# A helical minibinder against a Cetobacterium FMN-binding protein

The starting design was a 91-residue minibinder that lay with its first and third helices against an FMN-binding domain-containing protein from Cetobacterium. The structures and effects described here all come from computational prediction, not measurement.

Target sequence: MKKILIFSFLISTLTFSSESIGVGKDDKYGYEIKLKLEKDSNGKIKNIEILEDNTKKSISRKALPKLIAEAKIKNSADIDSIAGATYTSDVFKKALKAALENTK

Starting design: DEEEEEEEEEELEEEEGRVELFFNKLEDALEKGEAPRYIEYAFKFIKRVAKKYPELIELMREFLEDLYDYFEDEENKKILEKLLKVIEKYQ

Structure prediction before any mutation:
């Protein structure tokens, strides 16, 4: 009987199958971020990967790691903006919110 | 026709957004070798923000220093040094 393997496989599948894509856009200046969100089996944010970032300048390169870190700590898109990176922060939060809404 | 009205009723966060847009455009101009055409606008922008929002002076200086470290070519560094010199007058 492989009931334990099936149960363990199901748990592992649930943990790794909780992925979603979110896109955030700024209407005025055309900034856009596309990200991939991974959640663990408890619904906690495990990883956030930036797939596309057309704000890709020095400011966004420094801001995005900080935004990702705060989102993981708070387990939420409702995070503080980074000083001087207002548009990057807004577009990131929109993308993360969309990704969170796409997970079940 | 000058936009020198000092009665802008913008909150600090909105001005931080304008600072981000300005530095992104400055970086793009530096990458394309077009910064000399942008320099006069950059002087005006930095002076206006530094006068109205002194709390953003250090933020702008940090961004200028980041760009100075990022670009290795002499032409871009000279332009960034001029902008840094402008901001020093407001500290």
């Amino acid at each position: 009987m492989k009931k334990i393997l099936i149960f363990s496989f199901l748990i592992s599948t649930l943990t790794f199958s909780s992925e979603s894509i979110g896109v955030g856009k700024d209407d005025k200046y055309g900034y856009e971020i596309k990200l991939k969100l991974e959640k663990d089996s408890n619904g906690k944010i495990k990883n956030i990967e930036i797939l596309e970032d057309n704000t890709k300048k020095s400011i966004s390169r420094k801001a995005l790691p900080k935004l990702i870190a705060e989102a993981k700590i708070k387990n939420s898109a409702d995070i503080d903006s980074i000083a001087g990176a207002t548009y990057t922060s807004d577009v990131f939060k929109k993308a993360l919110k969309a990704a969170l809404e796409n997970t079940k | 026709d000058e936009e020198e009205e000092e009665e802008e009723e913008e909150e600090l966060e909105e001005e931080e957004g304008r600072v981000e847009l300005f530095f992104n455009k400055l970086e793009d101009a530096l990458e394309k070798g077009e910064a000399p055409r942008y320099i006069e606008y950059a002087f005006k922008f930095i002076k206006r923000v530094a006068k109205k929002y002194p709390e953003l002076i250090e933020l702008m200086r940090e961004f200028l220093e980041d760009l100075y470290d990022y670009f290795e070519d002499e032409e871009n560094k000279k332009i960034l040094e001029k902008l840094l010199k402008v901001i020093e007058k407001y500290q």

On helix 1, Glu20 reached into the target's Ala85–Thr88 segment, Leu21 and Asn24 met a cluster of target tyrosines, and Glu27, Asp28 and Glu31 paired with target Arg61 and Lys57. Helix 3 rested against target Ile59, Gly84, Arg61 and Lys62. Each step mutated the template, meaning the best binder so far, and was judged against it.

## Step 1: Y70E

Binder Tyr70, on helix 3, lay against target Arg61. The Y70E variant was predicted to bind more strongly, and it became the template. Glu70 formed a salt bridge with Arg61, and this charge pairing presumably outweighed the loss of a hydrogen bond from binder Glu27 to target Ser58.

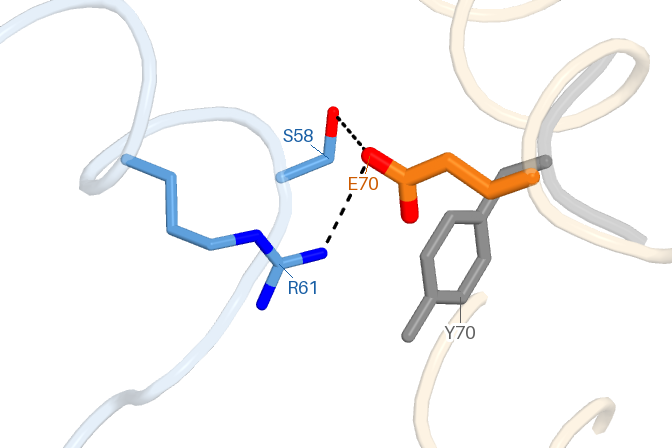
Y70E beside target Ser58 and Arg61, with the old side chain gray, the new one orange and target residues blue. Dashes in these pictures mark polar contacts in a single prediction; only those that persist from model to model count as bonds in the text.

## Step 2: D66N

Asp66, also on helix 3, formed a salt bridge with target Lys62. Following D66N, predicted binding was essentially unaltered, and the template stayed. Asn66 still touched the lysine without the charge pair, which suggested that this bridge contributed little.

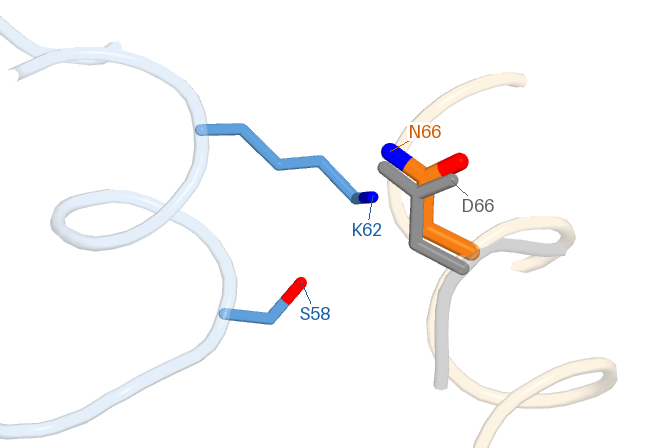
D66N with target Ser58 and Lys62.

## Step 3: D28N and F63V

Binder Asp28 paired with target Lys57, while Phe63 covered target Ile59 and Gly84. Next to the template, the double variant was predicted to bind far worse. Asn28 only grazed Lys57 and Val63 only grazed Ile59. Binder Phe23 picked up Ile59, but Leu21 and Leu59 lost contacts. The missing charge, the smaller hydrophobic group or both could have been responsible.

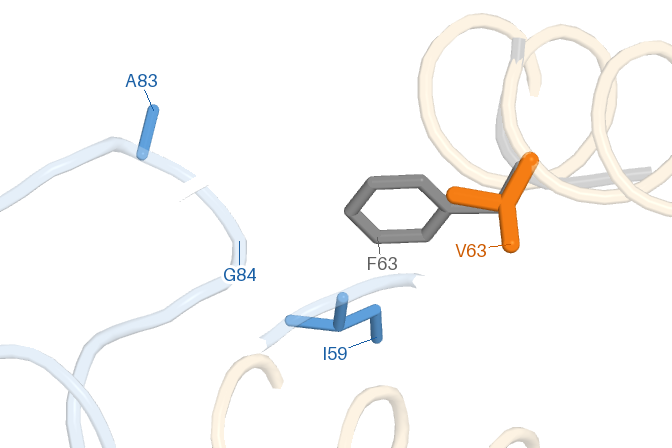
F63V with target Ile59, Ala83 and Gly84.

## Step 4: N24Y and E70D

Binder Asn24 hydrogen-bonded to target Tyr31 and touched Lys57; Glu70 paired with Arg61. The computed verdict on N24Y with E70D was much worse. Asp70 kept the salt bridge and hydrogen-bonded to Ser58. Tyr24 contacted target Tyr31, Thr55, Lys57 and Ile59, trading the Tyr31 hydrogen bond for one to Thr88. Despite these added contacts, the ring may have been too bulky for the site.

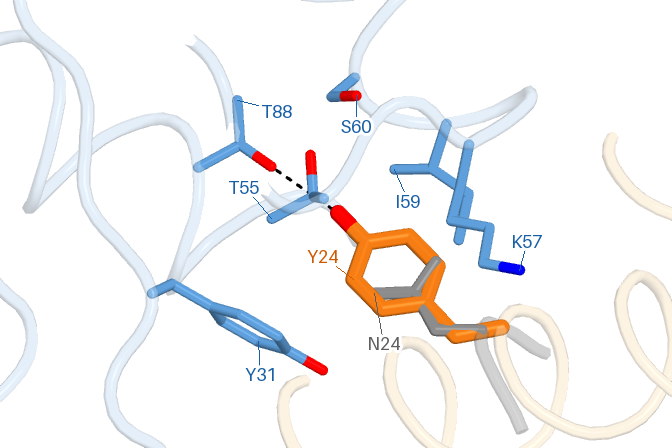
N24Y among target Tyr31, Thr55, Lys57, Ile59 and Thr88.

## Step 5: E16L and E70D

Glu16, on helix 1, hydrogen-bonded to the backbone of target Gly84, and Glu70 bridged to Arg61. E16L with E70D made no real difference to predicted binding, and neither was kept. Leu16 merely brushed Gly84 and Thr86, and binder Leu59 left target Ala83 and Gly84, but Asp70 held the bridge. The shorter acid thus seemed tolerated, pointing to N24Y as the likelier cause of the previous loss.

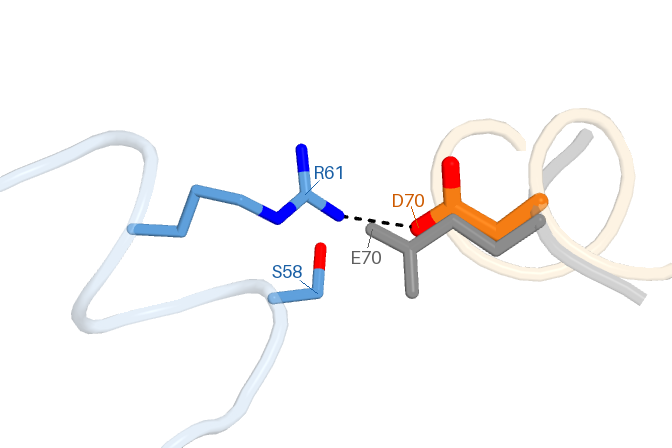
E70D with target Ser58 and Arg61.

## Step 6: L21F

Binder Leu21 sat among target Tyr29, Tyr31 and Tyr87. My guess from the models was that L21F left predicted binding unchanged. Phe21 touched Tyr29 and Tyr31 but not Tyr87, so a larger hydrophobic group apparently offered no net gain.

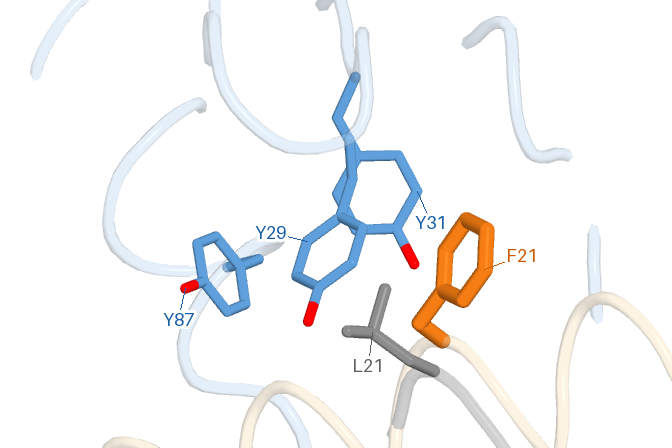
L21F with target Tyr29, Tyr31 and Tyr87.

## Step 7: E16Q

Binder Glu16 still had its hydrogen bond to the target's Gly84 backbone. The E16Q variant was expected to bind about as strongly as the template. Gln16 preserved that bond, which evidently did not require a charge.

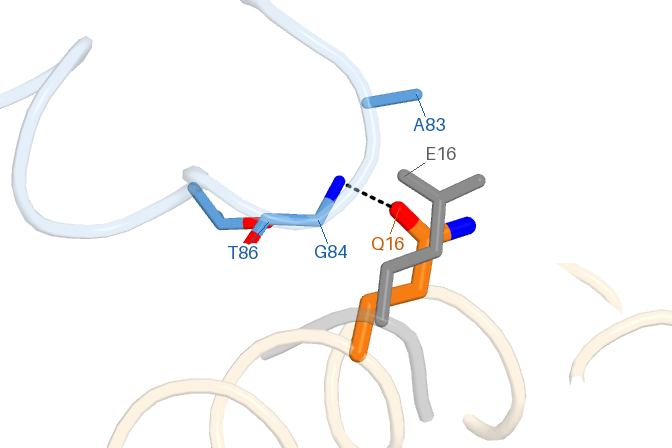
E16Q with target Ala83, Gly84 and Thr86.

## Step 8: E16L and E20D

Binder Glu16 held the Gly84 backbone. Glu20 hydrogen-bonded to the backbone of target Thr86, Tyr87 and Thr88 and to the Thr88 side chain, while lying against Ile59, Ala85 and Tyr87. Following E16L and E20D, predicted binding was sharply reduced. The binder adopted a different pose, with Asp20 bonded to the target's Lys57–Ile59 backbone and Leu16 against Lys56, Ile59 and Gly84. Since E16L had been tolerated in step 5, the likelier explanation was that aspartate was too short for Glu20's site.

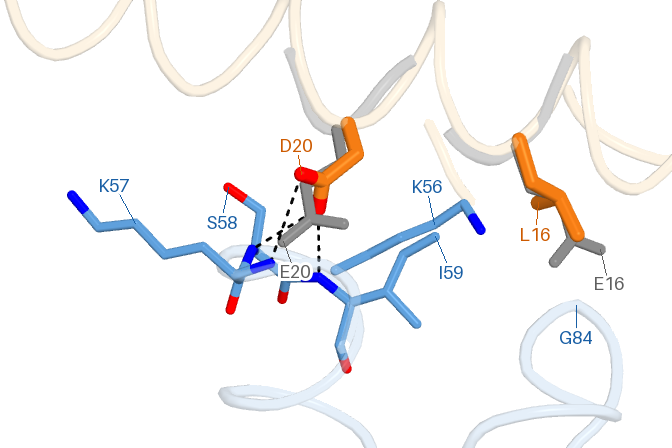
E20D and E16L with target Lys56–Ile59 and Gly84, the old binder overlaid on the new pose.

## Step 9: E20Q

Binder Glu20 was held by the target's Thr86–Thr88 backbone. Next to the template, E20Q was expected to bind far worse. Gln20 kept most of the hydrogen bonds but lost the one to the Thr88 backbone, along with the packing on Tyr87. Backbone NH groups at the start of a helix favor an anion, and a neutral amide probably could not satisfy them as well.

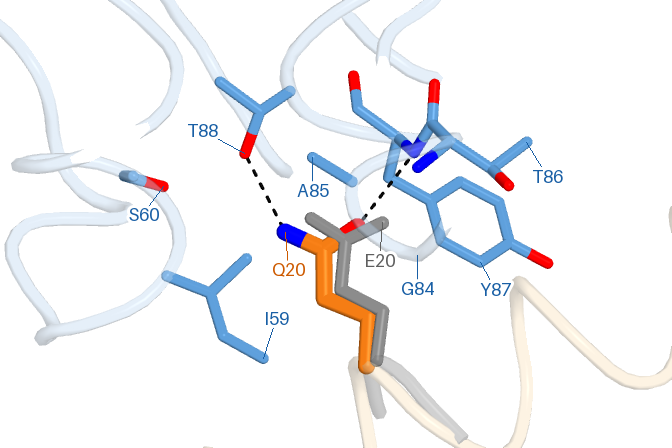
E20Q with target Ile59 and Gly84–Thr88.

## Step 10: E20H

This mutation again replaced Glu20, at the start of the target's Thr86 helix. The computed call on E20H was far worse. No reliable binding pose emerged, so its contacts could not be read. The result fitted a site needing both glutamate's reach and its charge.

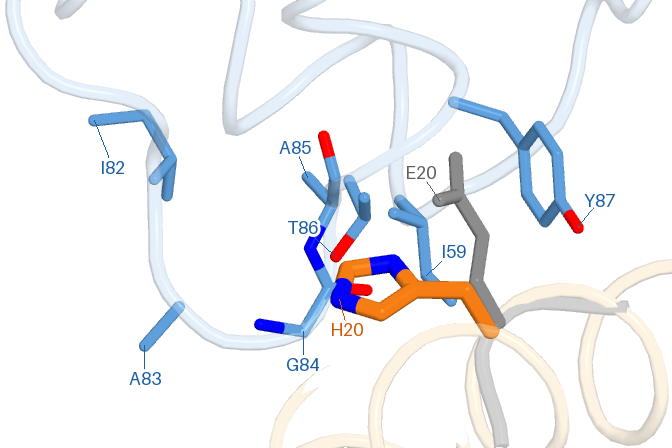
E20H overlaid on the earlier design's pose, with target Ile59 and Ile82–Tyr87.

## Step 11: E31Y

Binder Glu31, further along helix 1, formed a salt bridge with target Lys57. E31Y was predicted to impair binding. The tyrosine found no lasting contact, and binder Glu27 stopped packing against target Ser58. Removing an acid from beside the lysine was the likely cost.

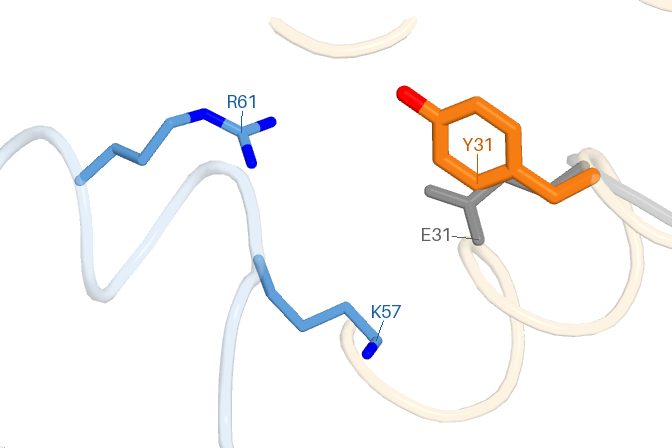
E31Y with target Lys57 and Arg61.

## Step 12: E13R and E16D

Binder Glu13 only skimmed target Thr86, and Glu16 bonded to the Gly84 backbone. My reading of the prediction was that E13R with E16D strengthened binding, and both entered the template. Asp16 kept the backbone bond, settled against Gly84 and added a hydrogen bond to Thr86, while Arg13 lightly touched Ser81 and Thr86. Binder Phe23 gained target Ile59, and Leu21 lost Tyr31 and Tyr87. A snugger fit on the Gly84 loop was plausible, but neither mutation was tested alone.

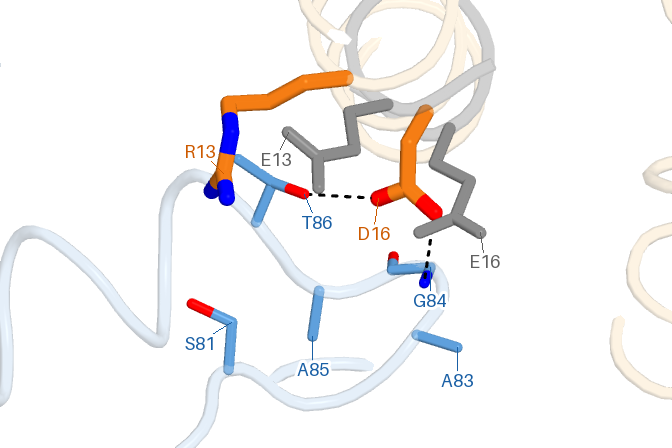
E16D and E13R with target Ser81 and Ala83–Thr86.

## Step 13: F63I

Binder Phe63 lay over target Ile59 and Gly84. The F63I variant was predicted to bind about as strongly, and was not kept. Ile63 retained Ile59, although the Gly84 contact, Phe23's packing and Asp66's salt bridge disappeared. Unlike valine in step 3, isoleucine still reached Ile59 properly, which may have been enough.

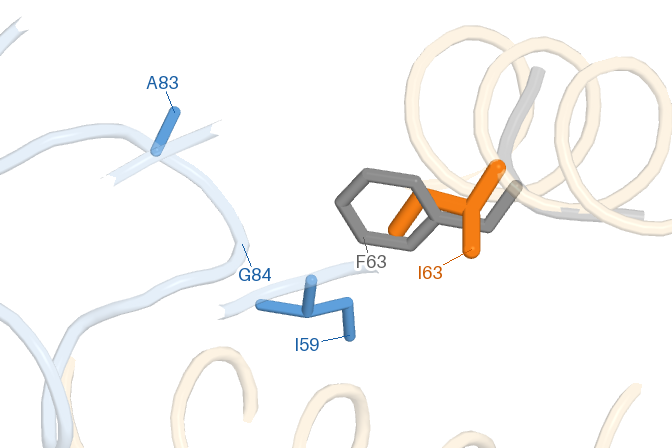
F63I with target Ile59, Ala83 and Gly84.

## Step 14: G17S

Gly17, on helix 1, made only glancing contact with target Thr86 and Tyr87. Following G17S, modelled binding was effectively unaltered. Ser17 was just as marginal, and although binder Asp16 gained a bond to the Thr86 backbone, the template stayed. There seemed to be room for a small side chain but little reward.

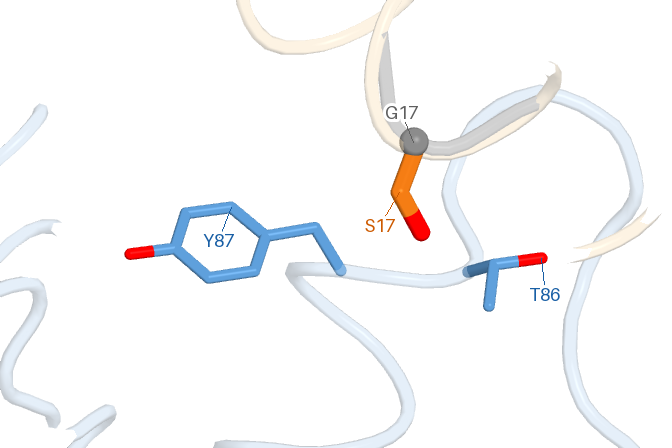
G17S with target Thr86 and Tyr87.

## Step 15: L21H

By now binder Leu21 rested only on target Tyr29. Next to the template, L21H was predicted to bind better, and it was carried forward. His21 lay against Tyr29 and Tyr31 and hydrogen-bonded to Tyr31. Phenylalanine had reached the same rings without benefit, albeit in an earlier template, so the polar bond was the likely advantage.

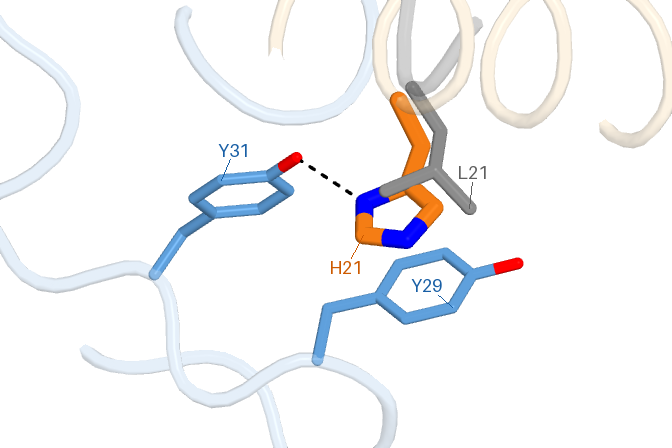
L21H with target Tyr29 and Tyr31.

## Step 16: E15A

Glu15, on helix 1, had no persistent contact with the target. The computed call on E15A was no real difference. Ala15 likewise stayed clear, as suited a position outside the interface. Binder Phe23 lost target Ile59 and Glu70 lost a hydrogen bond to Ser58, at no evident cost.

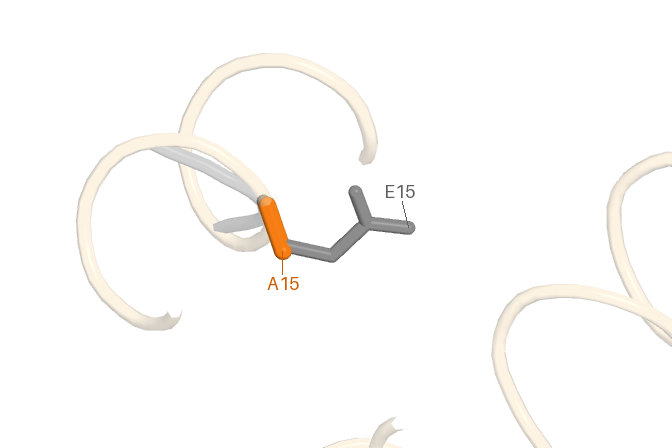
E15A, with no target residue near enough to draw.

## Step 17: R18E

Binder Arg18 just brushed target Tyr29 and Tyr87. R18E made no real difference to modelled binding, and was not kept. Glu18 formed a salt bridge with target Lys28 and packed and hydrogen-bonded with Tyr29, while binder Asp16 lost its packing on Gly84. The contacts did not clearly explain why these additions brought no gain.

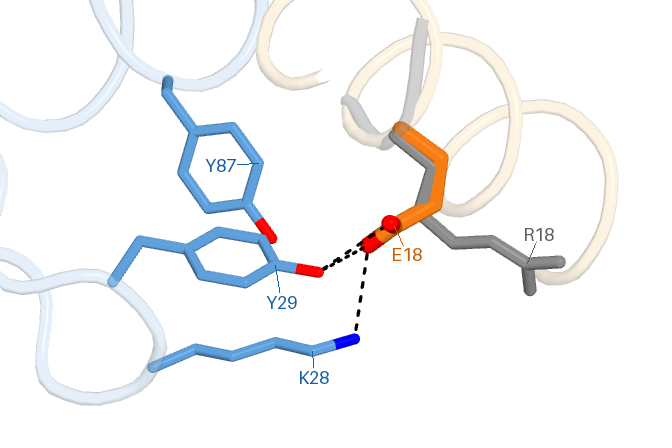
R18E with target Lys28, Tyr29 and Tyr87.

## The final design

The best design was the template from step 15, carrying E13R, E16D, L21H and Y70E. It was predicted to bind far better than the start, with a confidently modelled interface in which Arg13 also packed against target Thr86 and formed a salt bridge with Asp90.

Final design: DEEEEEEEEEELREEDGRVEHFFNKLEDALEKGEAPRYIEYAFKFIKRVAKKYPELIELMREFLEDLYDEFEDEENKKILEKLLKVIEKYQ

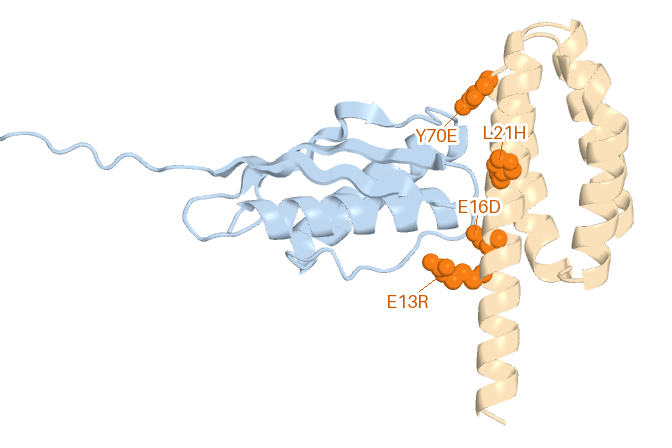
The final complex, with the target pale blue, the binder pale orange and side chains that differ from the start as orange spheres.

## What this target wants

Above all, the predictions favored glutamate at binder position 20, anchored on the target's Thr86–Thr88 backbone. They also favored acids at 27, 28, 31 and 70 facing target Lys57 and Arg61, although only 31 and 70 were tested singly. The acid at 66 appeared dispensable.

At the target's tyrosines, the models preferred hydrogen-bonding partners: histidine at binder position 21 and asparagine at 24. Phenylalanine or isoleucine at 63 served to cover target Ile59, and Arg13 with Asp16 suited the target's Gly84–Asp90 stretch. Positions 15, 17 and 18 tolerated the mutations tried.

The predictions argued against shortening, neutralizing or enlarging Glu20, and against stripping acids from around target Lys57. Less certainly, since each came paired with another mutation, they disfavored a bulky ring at 24 and a side chain as small as valine at 63.